# Tuning a minibinder against an archaeal NusA

The starting design is a 92-residue helical minibinder aimed at the probable transcription termination protein NusA from a Candidatus Woesearchaeota archaeon.

Target sequence, possibly a single domain: MSKLKYDSDSMKLITLFESMTGAKVKDCITNEKIIFIIGENDMGKAIGKNGANIKRMENKLRKKVKLVEFSSDVLQFVKNIVYPAEILDVRQENEGIIIHAKDTHARAMLIGRERKNINHLSGIVRRHFDIKEIKVE

Starting binder: MRRRIRRIRRLIRRIRRRVRRLEEEFEENPDYAEVLQLVADAERVLENPGERGGYVIYMLRFMAGEDLDEELIEDLEELADLLEELLEEAEQ

Modelled complex:
Amino acid sequence: MSKLKYDSDSMKLITLFESMTGAKVKDCITNEKIIFIIGENDMGKAIGKNGANIKRMENKLRKKVKLVEFSSDVLQFVKNIVYPAEILDVRQENEGIIIHAKDTHARAMLIGRERKNINHLSGIVRRHFDIKEIKVE
Amino acid sequence: MRRRIRRIRRLIRRIRRRVRRLEEEFEENPDYAEVLQLVADAERVLENPGERGGYVIYMLRFMAGEDLDEELIEDLEELADLLEELLEEAEQ
């Protein structure tokens, strides 16, 4: 049920990124932009001096690349994914996570049109953690 | 180093003013709030250069790749460049 699986394209992207940067990659999510979930403490390798690794990767892939640092603390992982969005706090209640947005505008942006953003966030987090849902207050 | 820090602070103030004007002229753009958070983090880097400095610089350049006002893009890229120069000097 909750096994992390990579499709063929994601595995190719992970392998490519690791070979080009030396950074450990925990996951890759393909969407409008490509998101690499980078192992803890490997963000420097992933970025490269003056962002050189990111620039090369974006040129090769012809897509914008976003880097997110993995954390074994699910609350910190959520914070890393939504950064730099304006939030006051993230807490766990029962088997769910609640993000306390700074104001009504930040809340709307975190949720997104047709709940696009909150569903995307939840999809990423649930690949790595056993949680029921993520809500924004 | 002191001259560069003053230039960075002036640039941050300019970015804040530019964002305020853009918010007044146009309907909301979610990227403006994120820009403001990034410049706040850039100020924090000035006080503690070894903390997340490289990531803040990366995020400034990432944000400059979004669909933003051209002058704001230029300001973000300049801020990233100045912070990077500051961090390189601190390593020497």
């Amino acid at each position: 049920m909750s096994k992390l699986k990579y499709d063929s394209d994601s595995m190719k992207l992970i392998t490519l990124f690791e070979s080009m940067t030396g950074a450990k990659v925990k996951d890759c999510i393909t969407n409008e932009k490509i998101i690499f979930i980078i192992g803890e403490n490997d963000m420097g390798k992933a970025i490269g001096k003056n962002g050189a690794n990111i620039k090369r990767m974006e040129n090769k892939l012809r897509k914008k690349v976003k880097l997110v640092e993995f954390s074994s603390d699910v609350l910190q992982f959520v914070k890393n994914i939504v950064y730099p969005a304006e939030i006051l706090d993230v807490r766990q209640e029962n088997e769910g996570i609640i993000i306390h947005a700074k104001d009504t505008h930040a809340r709307a942006m975190l949720i997104g049109r047709e709940r696009k953003n909150i569903n995307h966030l939840s999809g990423i987090v649930r690949r790595h953690f056993d949680i029921k849902e993520i809500k924004v207050e | 180093m002191r001259r560069r820090i003053r230039r960075i602070r002036r640039l941050i103030r300019r970015i804040r003013r530019r964002v305020r004007r853009l918010e007044e002229e146009f309907e909301e753009n979610p990227d403006y709030a994120e820009v403001l958070q990034l410049v706040a983090d850039a100020e924090r880097v000035l006080e503690n250069p070894g903390e997340r400095g490289g990531y803040v610089i990366y995020m400034l350049r990432f944000m400059a790749g979004e669909d933003l006002d051209e002058e704001l893009i230029e300001d973000l890229e300049e801020l990233a460049d100045l912070l990077e120069e500051l961090l390189e000097e601190a390593e020497q």

All structures and effects on binding here are computed from modelled interfaces, not measured.

The binder's third helix lays Y55, Y58, M59 and F62 across a surface that includes the target's M43, I47, I54, L67 and Y83, while its second helix meets the target's Y83 and P84. Toward the edges, binder E66 forms salt bridges with target K33 and K64, binder E28 hydrogen-bonds to target H105, and binder E84 rests against target N50.

Each round alters the parent, meaning the best design so far. Changes always refer to binder residues.

## Round 1: F62Q

F62Q underperforms the parent in silico by a wide margin. In the parent, this third-helix phenylalanine lies against target K33, K64 and K66, and its backbone hydrogen-bonds to K64. The variant has no reliable placement on the target. Lysines have long hydrocarbon stems, which probably suit a flat ring better than a flexible, polar amide.

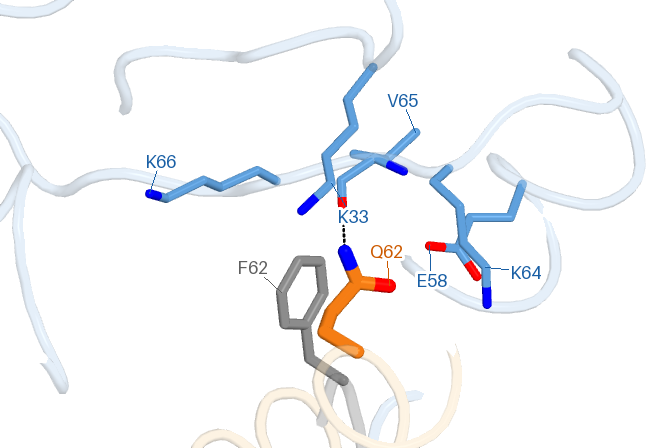
F62Q near target K33, K64, V65 and K66, with the old side chain gray, the new one orange and target residues blue. Only one of the repeated predictions is pictured each time, with dashes for its possible hydrogen bonds; the text goes by what most predictions agree on, which may be fewer bonds.

## Round 2: R61A

With R61A, the design falls far behind in silico. The third-helix arginine only grazes target N50, yet the alanine variant cannot be positioned with confidence. So small a contact does not explain the loss.

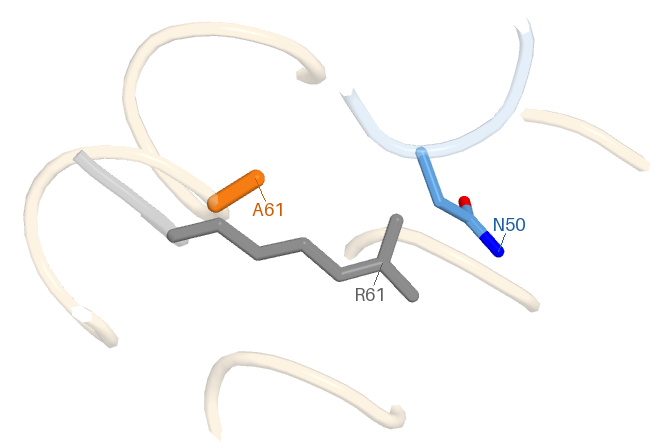
R61A beside target N50.

## Round 3: Y58R

Y58R also underperforms heavily in silico. The tyrosine, on the third helix, nestles among target I47, I54 and L67 and hydrogen-bonds to the backbone of V65 and L67. With arginine, no dependable complex emerges. Arginine can donate hydrogen bonds, but its charge is probably unwelcome among these nonpolar side chains.

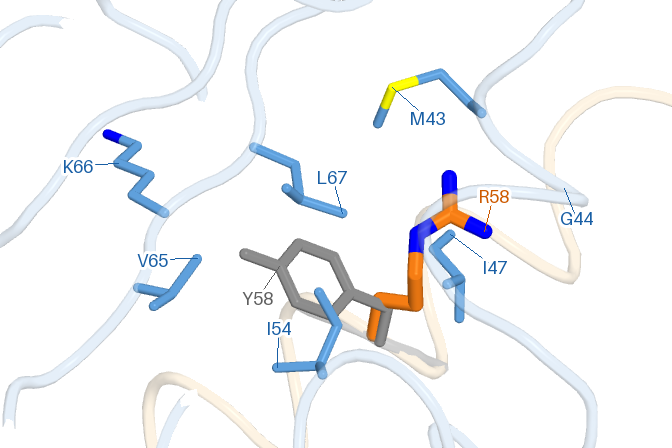
Y58R overlaid on the parent's pose, with target I47, I54, V65 and L67.

## Round 4: L38D/E88Q

The pair L38D/E88Q does much worse than the parent in silico. Binder L38, on the second helix, covers target Y83 and P84, whereas E88, on the fourth, just brushes target N50. The variant's placement is uncertain. Putting a charge against two rings is the likelier problem, but the changes are not tested separately.

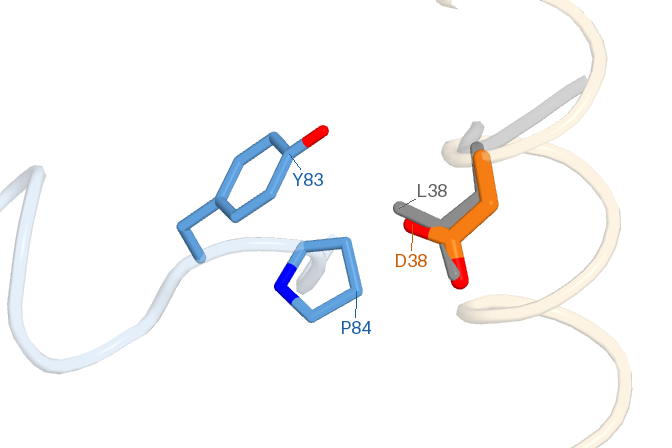
L38D overlaid on the parent's pose, with target Y83 and P84.

## Round 5: G54E

G54E outperforms the parent in silico and is carried forward. The third-helix glycine makes faint contact with target I47, and glutamate adds an equally faint one with G48. These contacts explain little. Glutamate favors a helix more than glycine does, so it may steady this part of the binder.

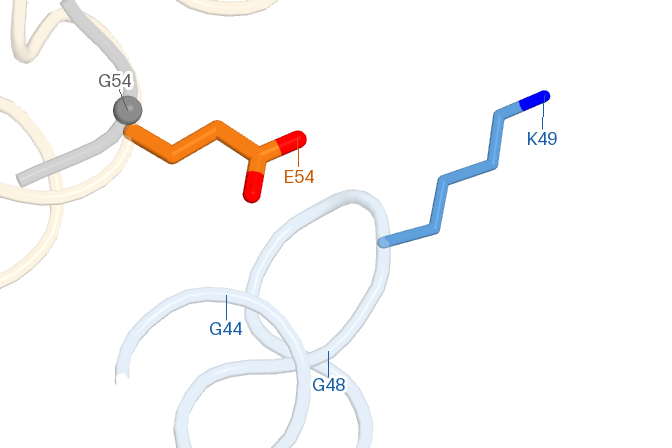
G54E near target G44, G48 and K49.

## Round 6: F62L

In silico, F62L underperforms the new parent. Phenylalanine lies against target K33, K64, V65 and K66, while leucine only skims the last two and loses the backbone hydrogen bond to K64. A nonpolar side chain alone seems insufficient, and the ring's breadth may be what counts.

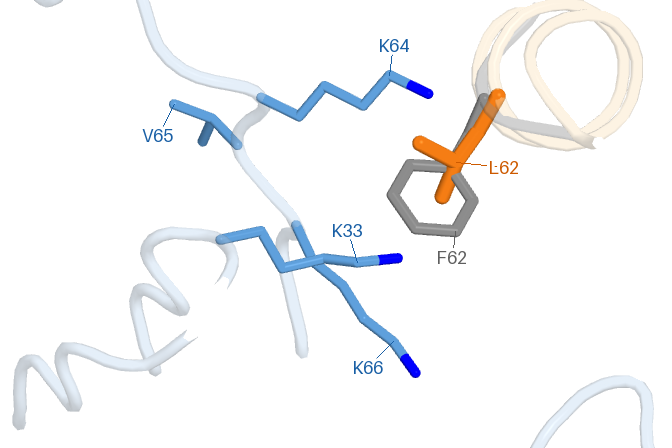
F62L with target K33, K64, V65 and K66.

## Round 7: E34M/Y58M

Together, E34M/Y58M underperform sharply in silico. In the parent, loop residue E34 leans on target P84, and Y58 fills its nonpolar site. The variant finds no convincing fit. Methionine is hydrophobic but cannot reproduce tyrosine's hydrogen bonds to the target backbone, a plausible cause that this pair cannot isolate.

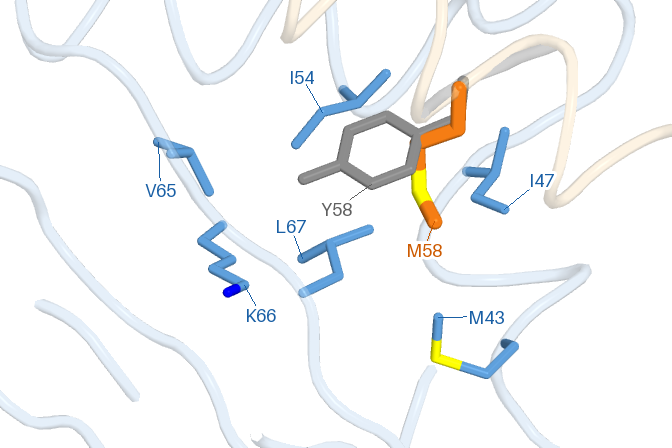
Y58M overlaid on the parent's pose, with target I47, I54, V65 and L67.

## Round 8: Q37R

Q37R outperforms the parent in silico and is kept. On the second helix, glutamine rests on target P84. Arginine retains that contact, reaches Y83 and hydrogen-bonds to the backbone of A85, while binder E34 gains a contact with A85 too. A long stem ending in a hydrogen-bond donor appears well matched to this target loop.

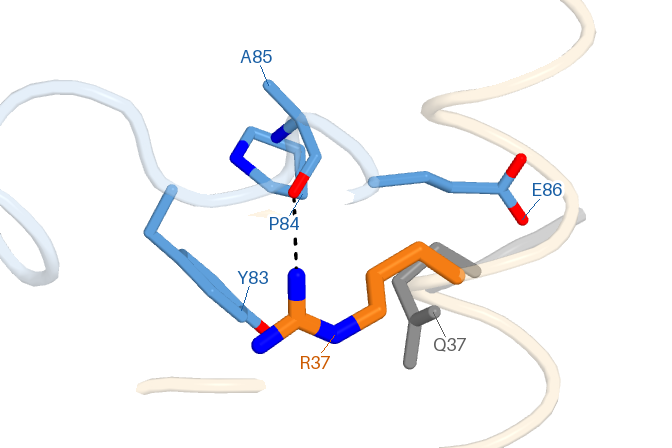
Q37R with target Y83, P84, A85 and E86.

## Round 9: E23R

E23R comes out level with the parent in silico and is not kept. The first-helix glutamate has no consistent partner, whereas arginine forms a salt bridge with target D103. The pairing may be too exposed to help, since water competes for both charges.

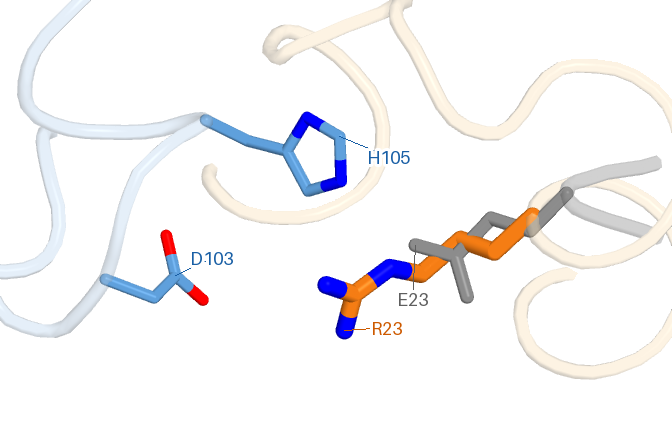
E23R near target D103 and H105.

## Round 10: E28T

E28T makes no appreciable difference in silico, so the parent stands. Glutamate and threonine both rest against target H105 from this binder loop, suggesting that the contact needs neither a charge nor a long side chain.

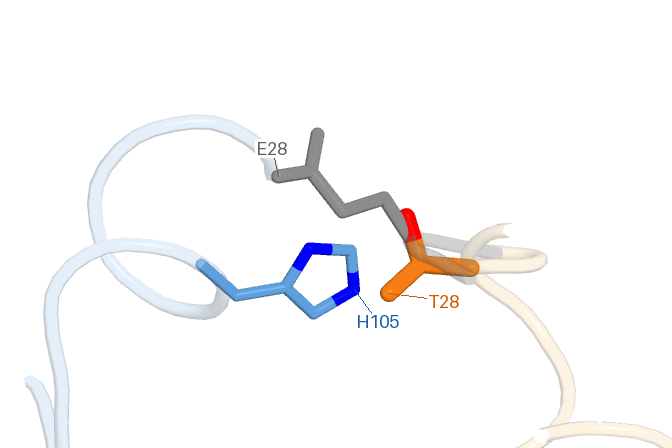
E28T beside target H105.

## Round 11: D41M/Y58W

The design carrying D41M/Y58W underperforms greatly in silico. Binder D41, on the second helix, normally touches and hydrogen-bonds to target Y83, and Y58 bonds to the backbone of target V65 and L67. The variant has no trustworthy placement. Methionine lacks the carboxylate, and tryptophan is bulkier than tyrosine with no hydroxyl, so either could be responsible.

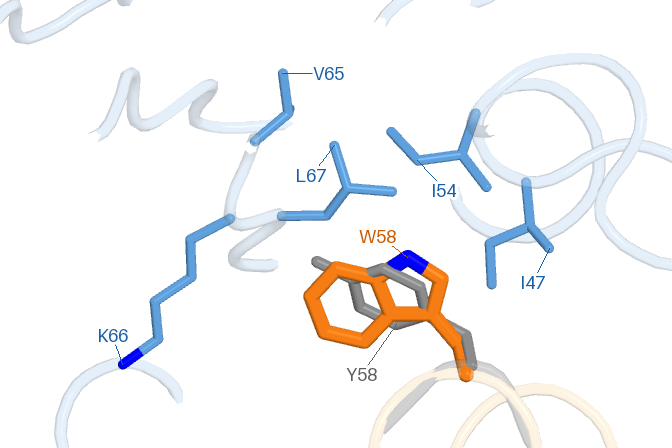
Y58W overlaid on the parent's pose, with target I47, I54, V65 and L67.

## Round 12: L36N/Y55F

L36N/Y55F outperforms in silico and becomes the parent. On the second helix, leucine has no lasting target contact, and asparagine lightly touches target E86. On the third, phenylalanine keeps tyrosine's contacts with target M43, I47 and Y83. The hydroxyl thus looks dispensable in this largely nonpolar spot, though neither change can take the credit alone.

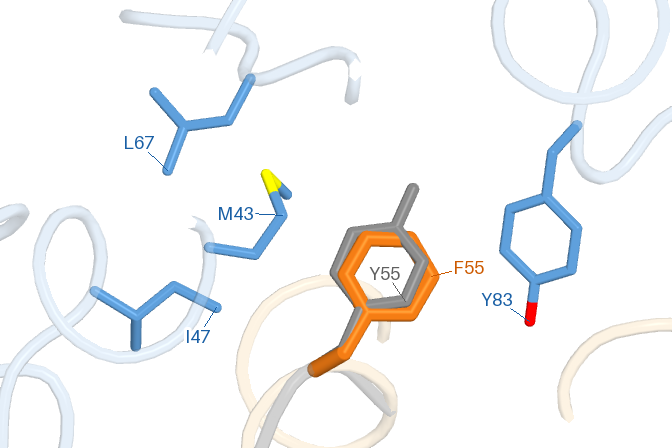
Y55F with target M43, I47, L67 and Y83.

## Round 13: E28D/E34G

Combining E28D/E34G outperforms the parent in silico, and both loop changes are kept. Binder E28 by now only grazes target M109, while aspartate makes light contact with T104, H105, A108 and M109. Glycine gives up most of E34's contact with target P84 and A85. The contacts do not account for the gain, though the loop may settle more comfortably.

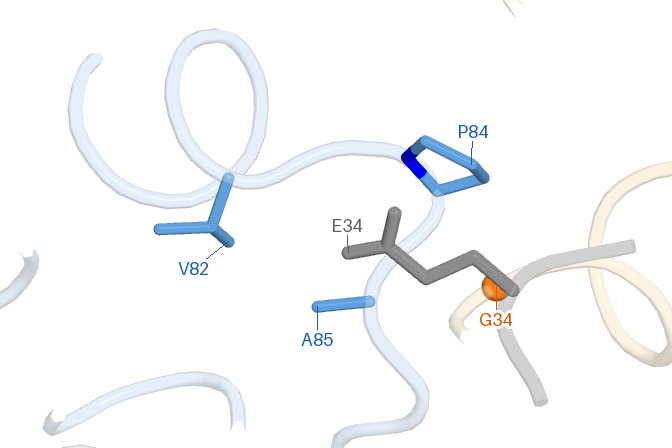
E34G near target V82, P84 and A85.

## Round 14: D28E/M59L

D28E/M59L underperforms by a large margin in silico. Restoring glutamate removes position 28's light target contacts, while third-helix leucine touches target Y83 just as methionine does. New contacts elsewhere, including hydrogen bonds from binder R52 to target Y83 and from the backbone of binder E27 to target H105, do not compensate. Earlier parents tolerate E28, which casts suspicion on the branched leucine without proving it responsible.

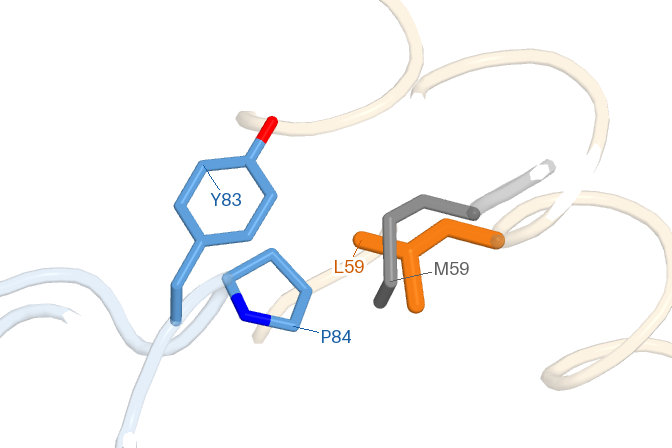
M59L with target Y83 and P84.

## Round 15: R52A

For R52A, the in silico result is far below the parent's. This loop arginine hardly meets target Y83, but with alanine the binder's position becomes unreliable. As with binder R61, direct contact does not explain the effect, and a role in the binder's shape or charge balance is possible.

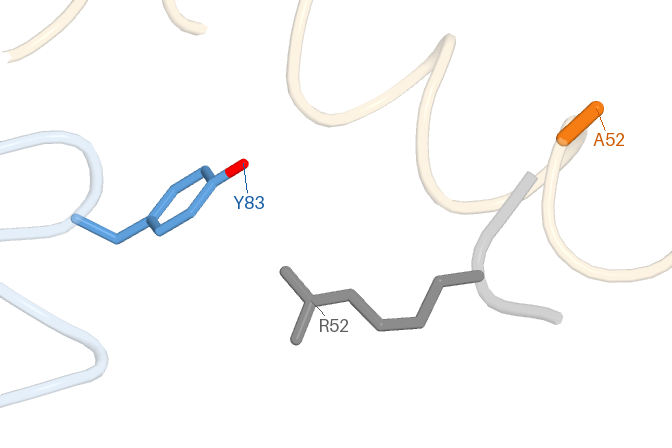
R52A overlaid on the parent's pose, with target Y83.

## Round 16: N36M

N36M underperforms in silico. Asparagine's slight contact with target E86 disappears, and binder L38 loses its contact with target P84. Like the original leucine, methionine finds no regular partner here, which suggests that a polar residue better suits this edge of the second helix.

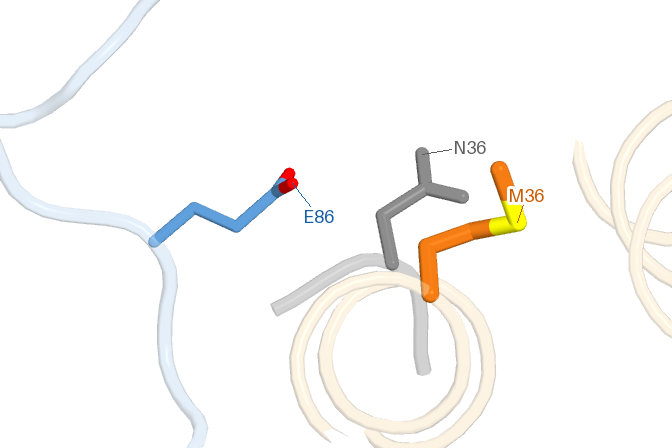
N36M near target E86.

## Round 17: F62H/E84R

F62H/E84R roughly matches the parent in silico and is not adopted. Histidine keeps phenylalanine's contact with target K66 but loses those with K33 and K64. On the fourth helix, arginine maintains contact with target N50 and adds a hydrogen bond. Meanwhile, binder E66 loses its salt bridge to target K64, and binder E88 its hydrogen bond to N50. Histidine's ring may be an adequate substitute, or the arginine may offset its cost.

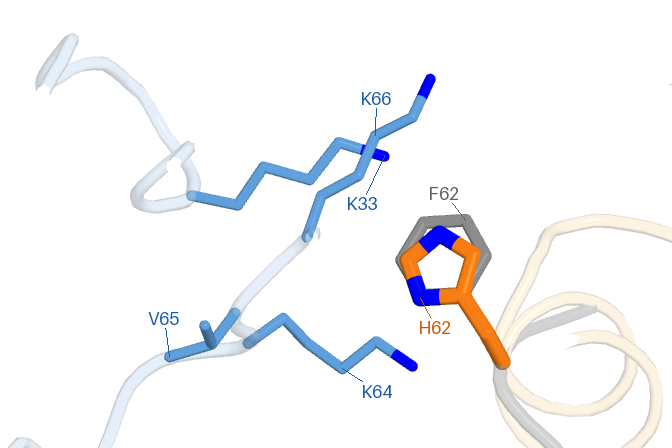
F62H with target K33, K64, V65 and K66.

## Round 18: Y58M

On its own, Y58M underperforms severely in silico. Without the tyrosine lying against target I47, I54 and L67 and bonding to the backbone of V65 and L67, no credible complex forms. This change could therefore explain round 7 by itself. The site seems to need tyrosine's particular combination of ring and hydroxyl.

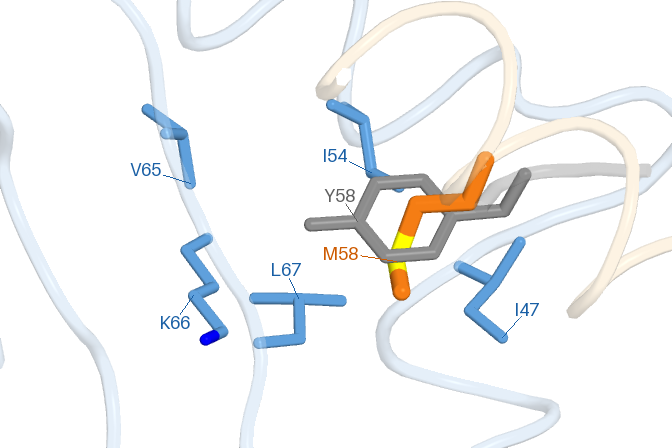
Y58M with target I47, I54, V65, K66 and L67.

## The resulting design

The best design comes from round 13 and carries E28D/E34G/L36N/Q37R/G54E/Y55F. It far outperforms the start in silico, with a confidently predicted interface.

Final binder: MRRRIRRIRRLIRRIRRRVRRLEEEFEDNPDYAGVNRLVADAERVLENPGERGEFVIYMLRFMAGEDLDEELIEDLEELADLLEELLEEAEQ

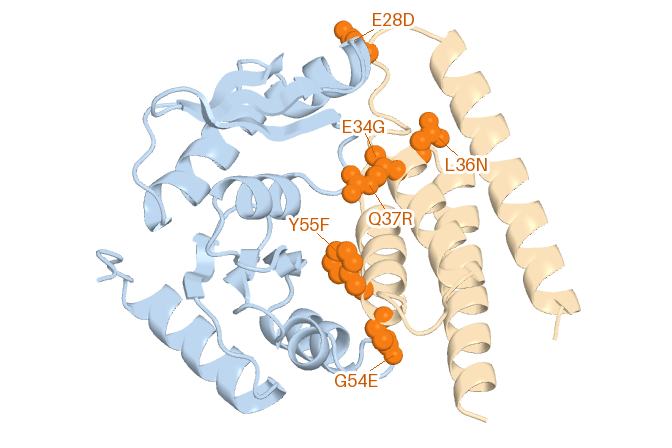
The whole final complex, with the target pale blue, the binder pale orange and side chains that differ from the start as orange spheres.

## What this target wants

The predictions favor an aromatic face on the binder's third helix. Tyrosine at 58 has the strongest support, pairing nonpolar contact with hydrogen bonds to the backbone of target V65 and L67. Phenylalanine suits position 55, against target M43, I47 and Y83, and a flat ring, preferably phenylalanine, suits 62, among the target's lysines.

Around target Y83 and P84, the predictions favor a long hydrogen-bond donor, arginine, at binder position 37. Nonpolar L38 and M59 and hydrogen-bonding D41 are best retained, although each is replaced only alongside another change. Away from these main contacts, the binder does well in silico with glutamate at 54, polar asparagine at 36, and the small loop residues D28 and G34 together.

The computed results argue against replacing binder Y58, putting glutamine or leucine at 62, or placing methionine at 36. They also warn against trimming binder R52 or R61 to alanine, however little either touches the target.